# Nanobody design against a DUF1320 domain-containing protein: a review of the interface

## The target and its site

The target is a DUF1320 domain-containing protein from Pseudomonadota; the sequence shown may be one domain of it. The binder is a nanobody, a single antibody domain that reaches its target through three loops, CDR1, CDR2 and CDR3. Numbering is sequential along each chain as shown, not an antibody numbering scheme.

Target sequence: MAKYCTLADCADPVVAVTNEHLEGADVYVDLALGTAGISPVDAASITLPNAILKAVAVAWAKRLAAIDGSMGDNSLMIDKANQYKTSADMLAKQLNRAALGLAEPTNGGFGSITLGRA

Starting binder sequence: QVQLVESGGGLVQAGGTLKLSCAASGSVGVIWRLAWYRQAPGKQRELVASIFYSGNTDYADSVKGRFTISKDNAENTLYLRMNSLKPEDTAVYYCKARAFNLDGVYQYWGQGTQVTVSS

Backbone model:
Amino acid sequence: MAKYCTLADCADPVVAVTNEHLEGADVYVDLALGTAGISPVDAASITLPNAILKAVAVAWAKRLAAIDGSMGDNSLMIDKANQYKTSADMLAKQLNRAALGLAEPTNGGFGSITLGRA
Amino acid sequence: QVQLVESGGGLVQAGGTLKLSCAASGSVGVIWRLAWYRQAPGKQRELVASIFYSGNTDYADSVKGRFTISKDNAENTLYLRMNSLKPEDTAVYYCKARAFNLDGVYQYWGQGTQVTVSS
């Protein structure tokens, strides 16, 4: 089951997104969240669907579909794959706690804090 | 880079069981799909089963209920347990991985292992 977007979200007259591509997009979004410093616990608390995460997932799923469609001599699909990579990268760079509706982290676990009842 | 090596193929009588293994080594990013494909003589290579990073699985209709795909993340090994084998399952079985990192999207194939099911 895809986590961040649906096949309907990925409807496109040129690229044919499949459930396999959605699985790859879920992994990409999870990596993008980690790169943005969002812990797995915080990521799990995000209410879905989330507009930004959906947009990242859609872009990456379409990139994977375009790559699959570029096998053979298909310069349109190569151009689409590059276009969607750029879109996914730009959208992923906008991820941060405020944009995702997450509270600011507390200062737990940094430095020499004693964690008896942590 | 990822290297994939299949094993466990062989000759088996119809109705028998085999377990294929695919050992994955190396790293070029996150492997988001592992799959088994097969190719019988004179036929196109066809998907048999897939397992995703999520743990979700997908099977070709011709093998549903007979074959089980699984993975062992600790050993970086993909498996295919094949029950109730038929002569029609005779083929070279290939392991495939799809992966990506920030720079690119990659796919890898193993060299294949022969499965022969006799009547």

Both the structures and the binding outcomes described here were computed, and none of them was measured. Wherever this review speaks of stronger or weaker binding, it is reporting a model's expectation.

The site is mostly helical. One stretch of the target supplies N19, E20, H21, E23, G24, V27, Y28 and L31; another supplies W60, R63, L64, I67 and D68. K85 sits nearby, and M1 contributes from a loop. The surface is therefore mixed: a greasy patch around V27, L31, W60, L64 and I67, bordered by the acids E20, E23 and D68.

In the starting model, the binder's CDR1 placed V30 against V27 and L31, W32 against E20, G24, V27 and L64, and R33 in a salt bridge with E20. From CDR2, F52 lay against E20 and E23, Y53 touched V27, and S54 and N56 each hydrogen-bonded to E23. From CDR3, R98 made salt bridges with E20 and D68, F100 sat among G24, V27, Y28, L31 and W60, and V105 rested on L64 and I67.

Each variant below was compared with the parent, meaning the best design so far. The starting design was the first parent.

## The E23 contacts in CDR2 and the far end of CDR3

The first edit was V105P, in CDR3. The V105P variant's affinity for the target was estimated to be lower than that of the parent, which was kept. V105 had rested on the target's L64 and I67, and P105 held no steady contact with the target. The neighboring Y106 picked up I67, but V30 lost V27 and F100 lost G24. The likely reason is the loss of a greasy side chain from a greasy patch, which Y106 did not make good.

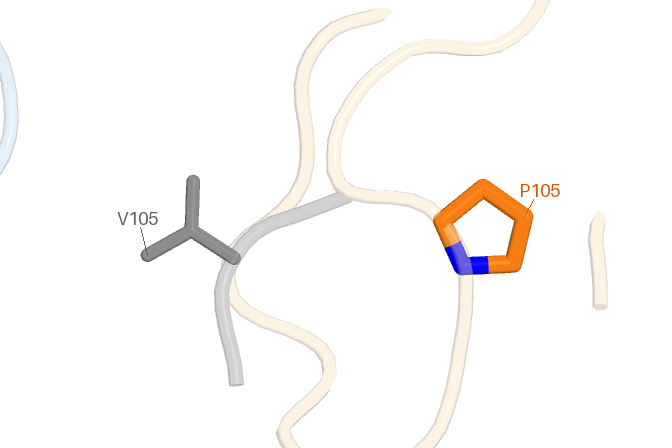
Close-up of V105P, with the old side chain in gray and the new one in orange; target residues would be blue, but none is close enough to be drawn. Here and below, any dashes link polar atoms that lie close in one sampled model; a bond that most other predictions lack is treated as absent in the text.

Next came S54D, in CDR2. Versus the parent, the S54D variant was predicted to be much the weaker binder, and the parent stayed. S54 had hydrogen-bonded to the target's E23. With aspartate there, the model did not settle on a placement of the binder that could be trusted, so no new contacts can be read. A plausible cause is charge: aspartate and glutamate are both negative and should repel each other.

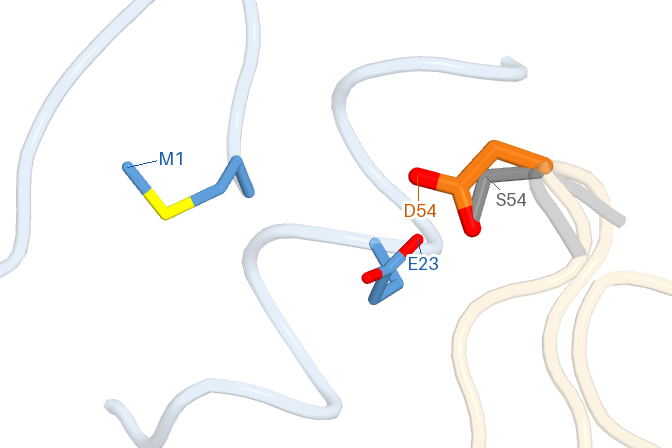
Close-up of S54D, laid onto the earlier design's pose, with the target's M1 and E23.

N56S changed another CDR2 residue that faced E23. For N56S, predicted binding to the target was lower, and the parent was retained. N56 had both hydrogen-bonded to E23 and lain against it; S56 only grazed that residue. Serine is polar too, but shorter, and probably could not keep up the same contact.

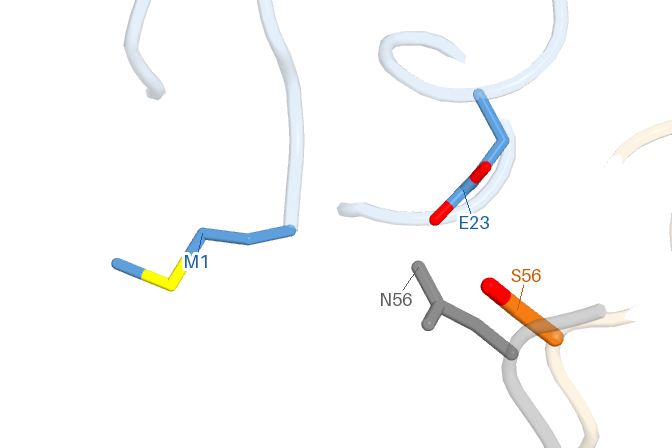
Close-up of N56S, with the target's M1 and E23.

S54G returned to position 54 in CDR2. The prediction was that S54G weakens binding by a wide margin, so the parent did not change. Glycine has no side chain, so the hydroxyl that had served the hydrogen bond to E23 was gone. Again the model gave no placement it could stand behind. Losing that polar group is the simplest explanation, though glycine also makes a loop more flexible.

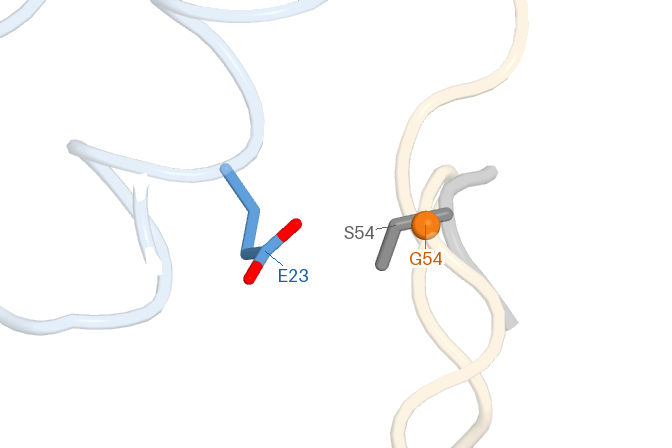
Close-up of S54G, with the target's E23.

V105I was a conservative edit at the CDR3 position already tried with proline. With V105I in place, the binder was expected to bind the target less readily, and the parent was kept. I105 still lay against I67 and now also reached W60 and R63, but it no longer rested on L64, and F100 lost its contact with L31. Isoleucine is as greasy as valine but larger, and the added bulk may have disturbed the neighboring contacts.

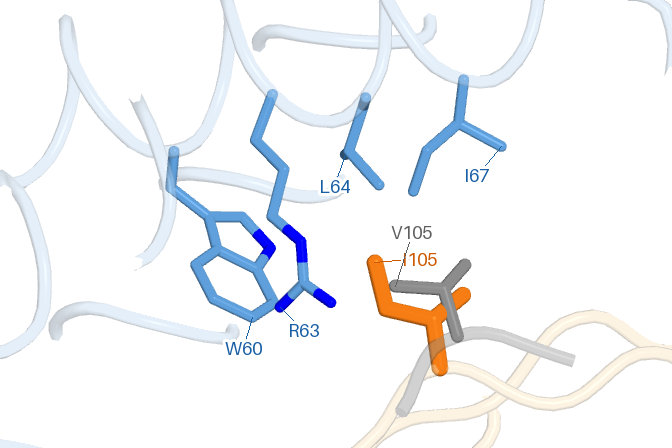
Close-up of V105I, with the target's W60, R63, L64 and I67.

Q107L lay farther along CDR3, at the edge of the interface. The interaction made by the Q107L variant was predicted to lose strength against the parent, which remained in place. Q107 had made only a marginal contact with the target's M71, and L107 made no steady one. F100 also lost G24. These are small changes, and they do not clearly account for the result.

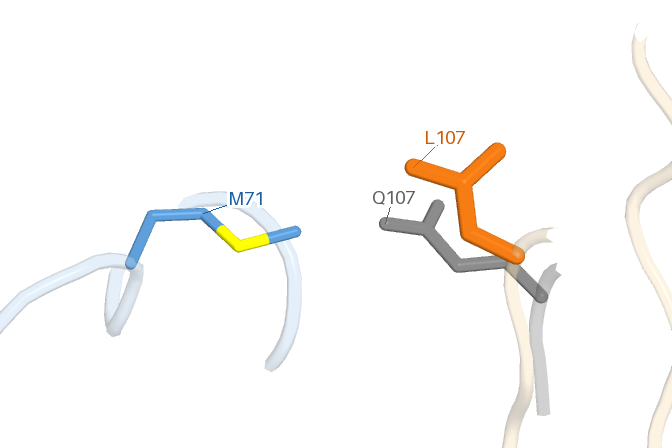
Close-up of Q107L, with the target's M71.

## CDR1 against the E20 helix, and its neighbors

R33K, in CDR1, exchanged one positive side chain for another. The R33K variant's affinity for the target was estimated to be close to that of the parent, and the parent was not replaced. R33 had packed against the target's E20 and formed a salt bridge with it, and K33 did both as well. Keeping the charge probably kept the interaction much as it was.

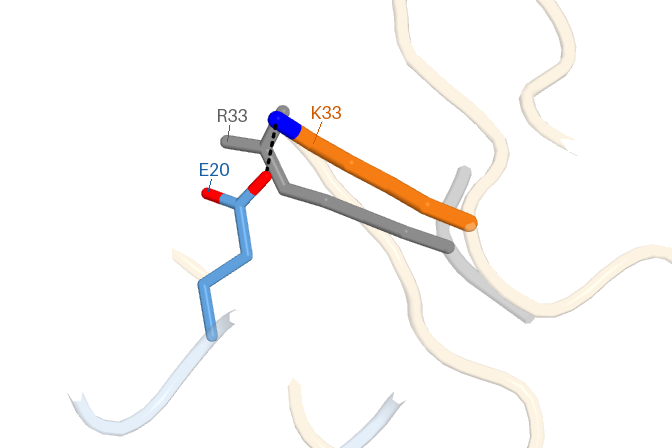
Close-up of R33K, with the target's E20.

V105Y put a large aromatic residue at the CDR3 position that had held valine. Versus the parent, the V105Y variant was probably the weaker binder, and the parent stayed. Y105 rested on L64 and I67 just as V105 had, so the listed contacts do not explain the drop. Tyrosine is much bulkier and carries a polar hydroxyl, either of which might be poorly suited to this greasy spot.

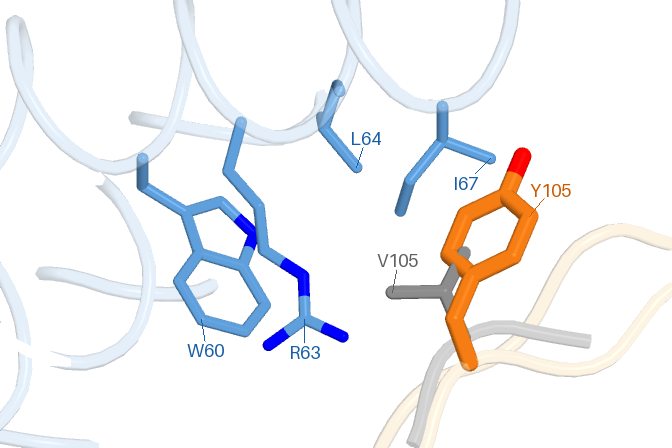
Close-up of V105Y, with the target's W60, R63, L64 and I67.

W32A cut the large CDR1 aromatic down to a methyl group. For W32A, predicted binding to the target was lower, and the parent was carried on. W32 had covered E20, G24, V27 and L64; A32 kept only V27. The surroundings shifted too. F100 gained L64 but lost Y28 and L31, R98 lost its salt bridge with E20, and the binder's L102 moved onto the target's own A32. The likely cause is the loss of a broad aromatic surface that the neighbors only partly replaced.

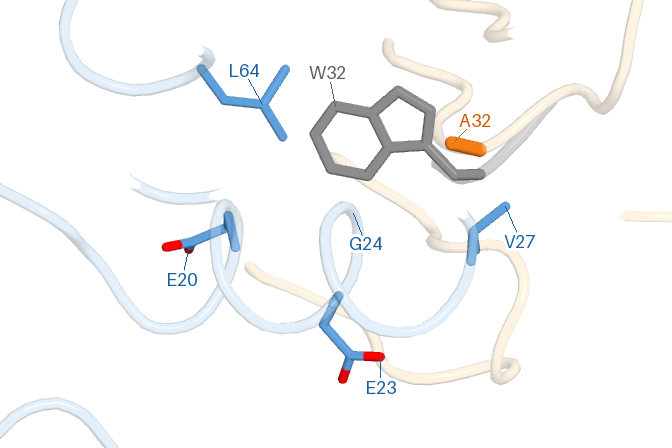
Close-up of W32A, with the target's E20, E23, G24, V27 and L64.

N56I tested a greasy side chain at the CDR2 position facing E23. The prediction was that N56I weakens binding, so the parent was unchanged. I56 only brushed the target's M1 and E23, and the hydrogen bond to E23 was gone. V30 also lost V27. Isoleucine cannot hydrogen-bond through its side chain, which probably matters beside a charged glutamate.

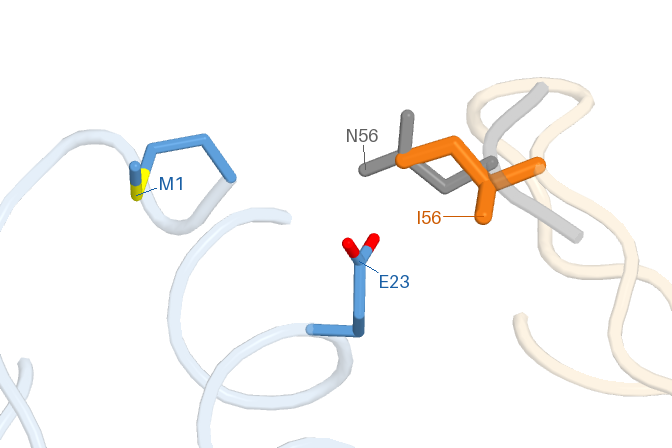
Close-up of N56I, with the target's M1 and E23.

R33V replaced the charged CDR1 residue with a small greasy one. With R33V in place, the binder was expected to bind the target more readily, and this variant became the new parent. The salt bridge between R33 and E20 disappeared, though V33 still packed against E20, and W32 lost its contact with V27. On contacts alone this looks like a loss, so the list does not explain the gain. One possibility is that valine avoids the cost of stripping water from a charged side chain.

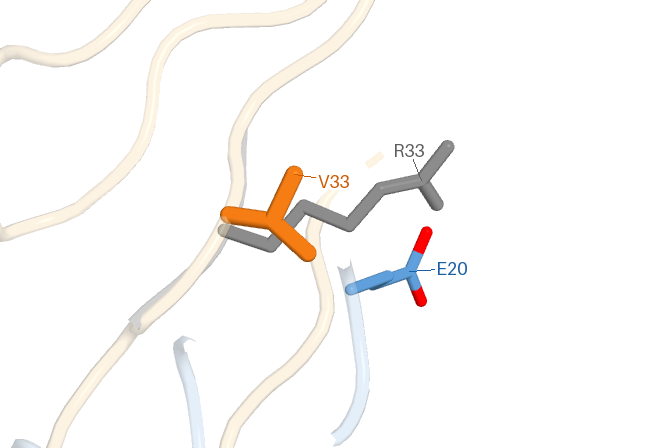
Close-up of R33V, with the target's E20.

## The CDR2 face over E20, E23 and V27

Y53K was made in CDR2 on the parent carrying V33. The interaction made by the Y53K variant was predicted to gain strength over the parent, so it became the parent in turn, now with both V33 and K53. Y53 had packed on the target's V27, and K53 did the same. The contact was thus preserved while a positive charge was added. That charge may be welcome near the acids E20 and E23, although no salt bridge was seen.

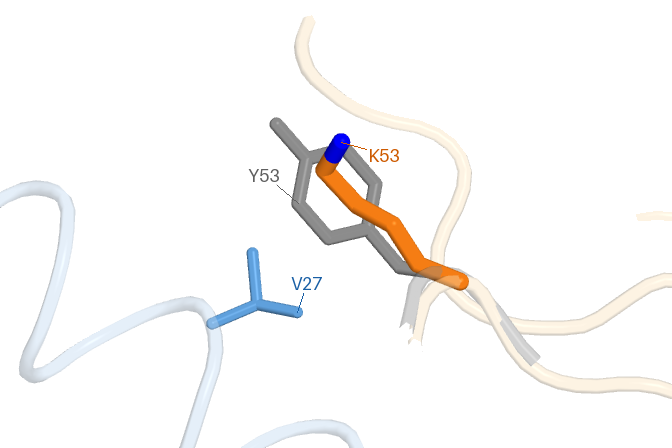
Close-up of Y53K, with the target's V27.

F52L, also in CDR2, swapped an aromatic residue for a smaller greasy one. The F52L variant's affinity for the target was estimated to be far lower than that of the parent, which was kept. L52 still lay against E20 and E23. S54 gained a hydrogen bond to E23 through its backbone, and L102 reached the target's T35. The contacts therefore do not show why the drop was so large; the loss of the flat aromatic ring is the obvious suspect.

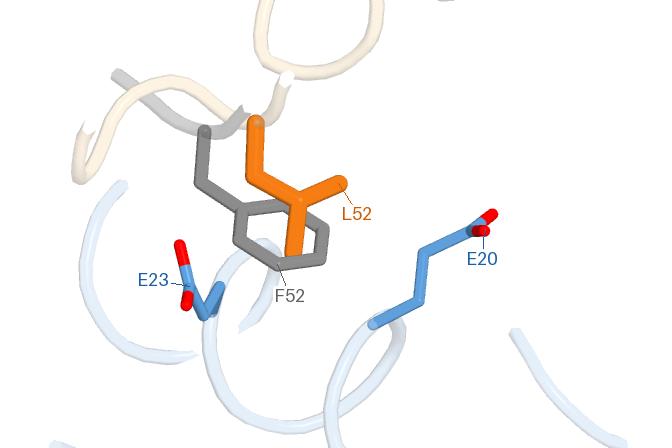
Close-up of F52L, with the target's E20 and E23.

V33P altered the CDR1 residue that R33V had introduced. Versus the parent, the V33P variant was probably much the weaker binder, and the parent stayed. V33 had packed on E20, whereas with P33 the model could not place the binder reliably. Proline is also greasy, so polarity is not the likely issue. Its ring restricts the backbone, and that may have upset the shape of the loop.

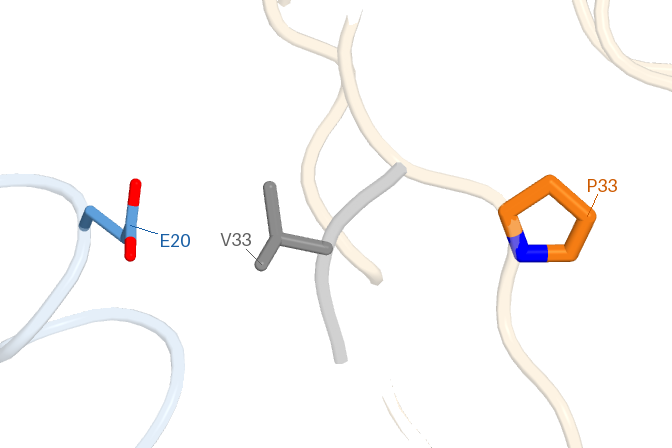
Close-up of V33P, laid onto the earlier design's pose, with the target's E20.

## The CDR3 tip, and back across the site

D103Y changed a CDR3 residue near the target's K85. For D103Y, predicted binding to the target was steady, and the parent was not replaced. Neither D103 nor Y103 made a steady contact with the target. A side chain that takes no real part in the interface would be expected to have little effect when changed, even from a charged residue to an aromatic one.

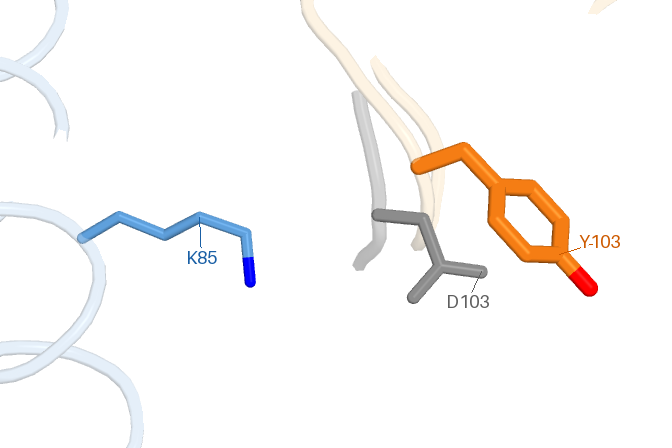
Close-up of D103Y, with the target's K85.

L102W enlarged the neighboring CDR3 residue. The prediction was that L102W leaves binding about unchanged, and the parent was retained. L102 had made only a slight contact with K85; W102 grazed Y28 and T35 as well, without settling firmly on any of them. The extra aromatic surface probably found too little to rest against to make a difference.

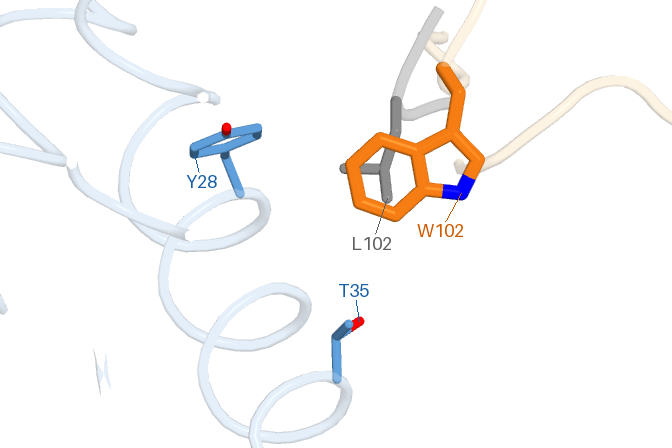
Close-up of L102W, with the target's Y28 and T35.

N56Y placed a large aromatic residue at the CDR2 position facing E23. With N56Y in place, the binder was expected to bind the target less readily, and the parent was kept. N56 had hydrogen-bonded to E23; Y56 gave that up and packed on M1 instead. The trade of a polar contact with an acid for a greasy one with a loop residue was apparently a poor one.

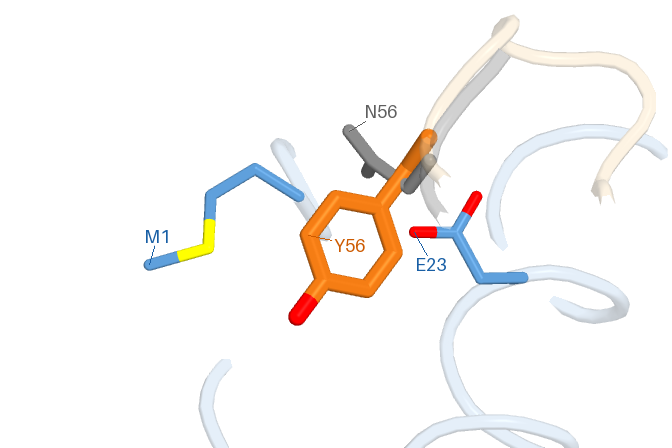
Close-up of N56Y, with the target's M1 and E23.

F52N made the CDR2 aromatic small and polar. The interaction made by the F52N variant was predicted to lose a great deal of strength against the parent, which remained. N52 formed its own hydrogen bond to E23 and packed on it, but contact with E20 was lost, and S54 and N56 both lost their hydrogen bonds to E23. One new polar contact probably could not repay the loss of the ring and of two existing hydrogen bonds.

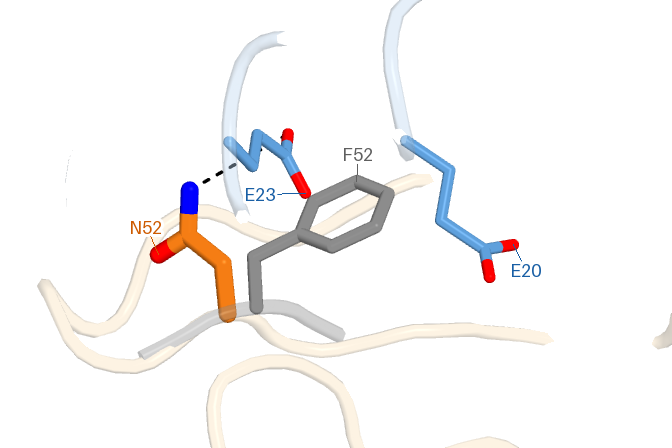
Close-up of F52N, with the target's E20 and E23.

F100I replaced the central CDR3 aromatic with a smaller greasy residue. The F100I variant's affinity for the target was estimated to be lower than that of the parent, which was kept. F100 had sat among G24, V27, Y28, L31 and W60; I100 held only G24 and W60. L102 moved onto L31, while K53 lost V27. Isoleucine is greasy enough for the patch but lacks the ring, and probably covers less of it.

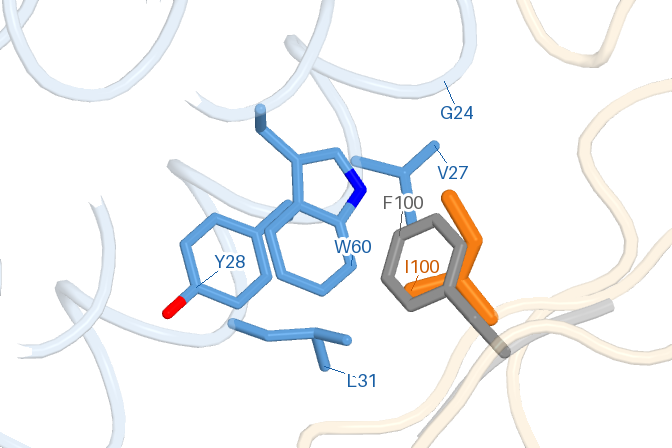
Close-up of F100I, with the target's G24, V27, Y28, L31 and W60.

## The best design and what the target wants

The best design is the starting nanobody with R33V/Y53K, and it is predicted to bind far better than the start. Each edit was predicted to help when it was added, R33V first and Y53K on top of it. In the final model, the side chain of W32 hydrogen-bonds to the backbone of E20, S54 and N56 both keep E23, and R98 keeps its salt bridges with E20 and D68.

Final binder sequence: QVQLVESGGGLVQAGGTLKLSCAASGSVGVIWVLAWYRQAPGKQRELVASIFKSGNTDYADSVKGRFTISKDNAENTLYLRMNSLKPEDTAVYYCKARAFNLDGVYQYWGQGTQVTVSS

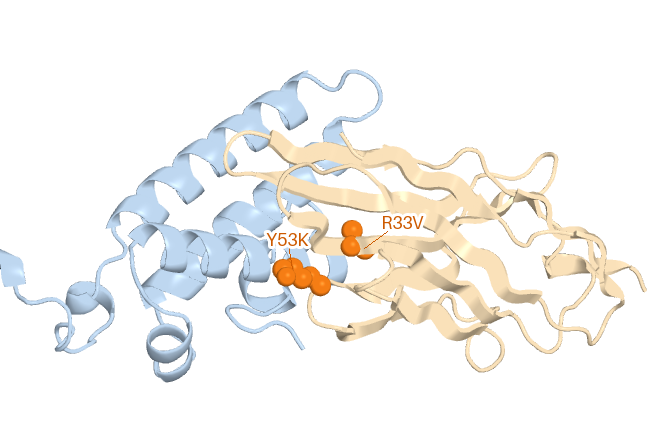
The whole final complex, with the target in pale blue, the binder in pale orange, and the side chains that differ from the start, V33 and K53, as orange spheres.

The predictions favor a binder that covers the greasy patch with aromatic side chains and meets the acids at its edge with well-placed polar groups. Position 100 does best with phenylalanine, set among G24, V27, Y28, L31 and W60, and position 32 with tryptophan. Smaller side chains at either lost ground. Position 52 also calls for phenylalanine: leucine and asparagine both fell far behind, even though each still touched E23.

Facing E23, the predictions favor serine at 54 and asparagine at 56. An added negative charge or a missing side chain at 54 was costly, and at 56 the shorter, greasy and aromatic replacements all did worse. Position 105 suits valine, against L64 and I67; proline, isoleucine and tyrosine each fell short, so being greasy is not enough, and size or shape seems to matter.

Position 33 is a useful caution. Valine was preferred to arginine despite the lost salt bridge, lysine was no better than arginine, and proline was strongly disfavored, so a visible charge pair is not proof of a gain. At 53, lysine was preferred to tyrosine, perhaps because of the nearby acids. Positions 102 and 103 tolerated the one change tried at each, and look like poor places to seek improvement. Q107 deserves more care, since leucine there was predicted to weaken binding for reasons the contacts do not make clear. R98 and V30 were never varied, so their importance is only suggested by their contacts.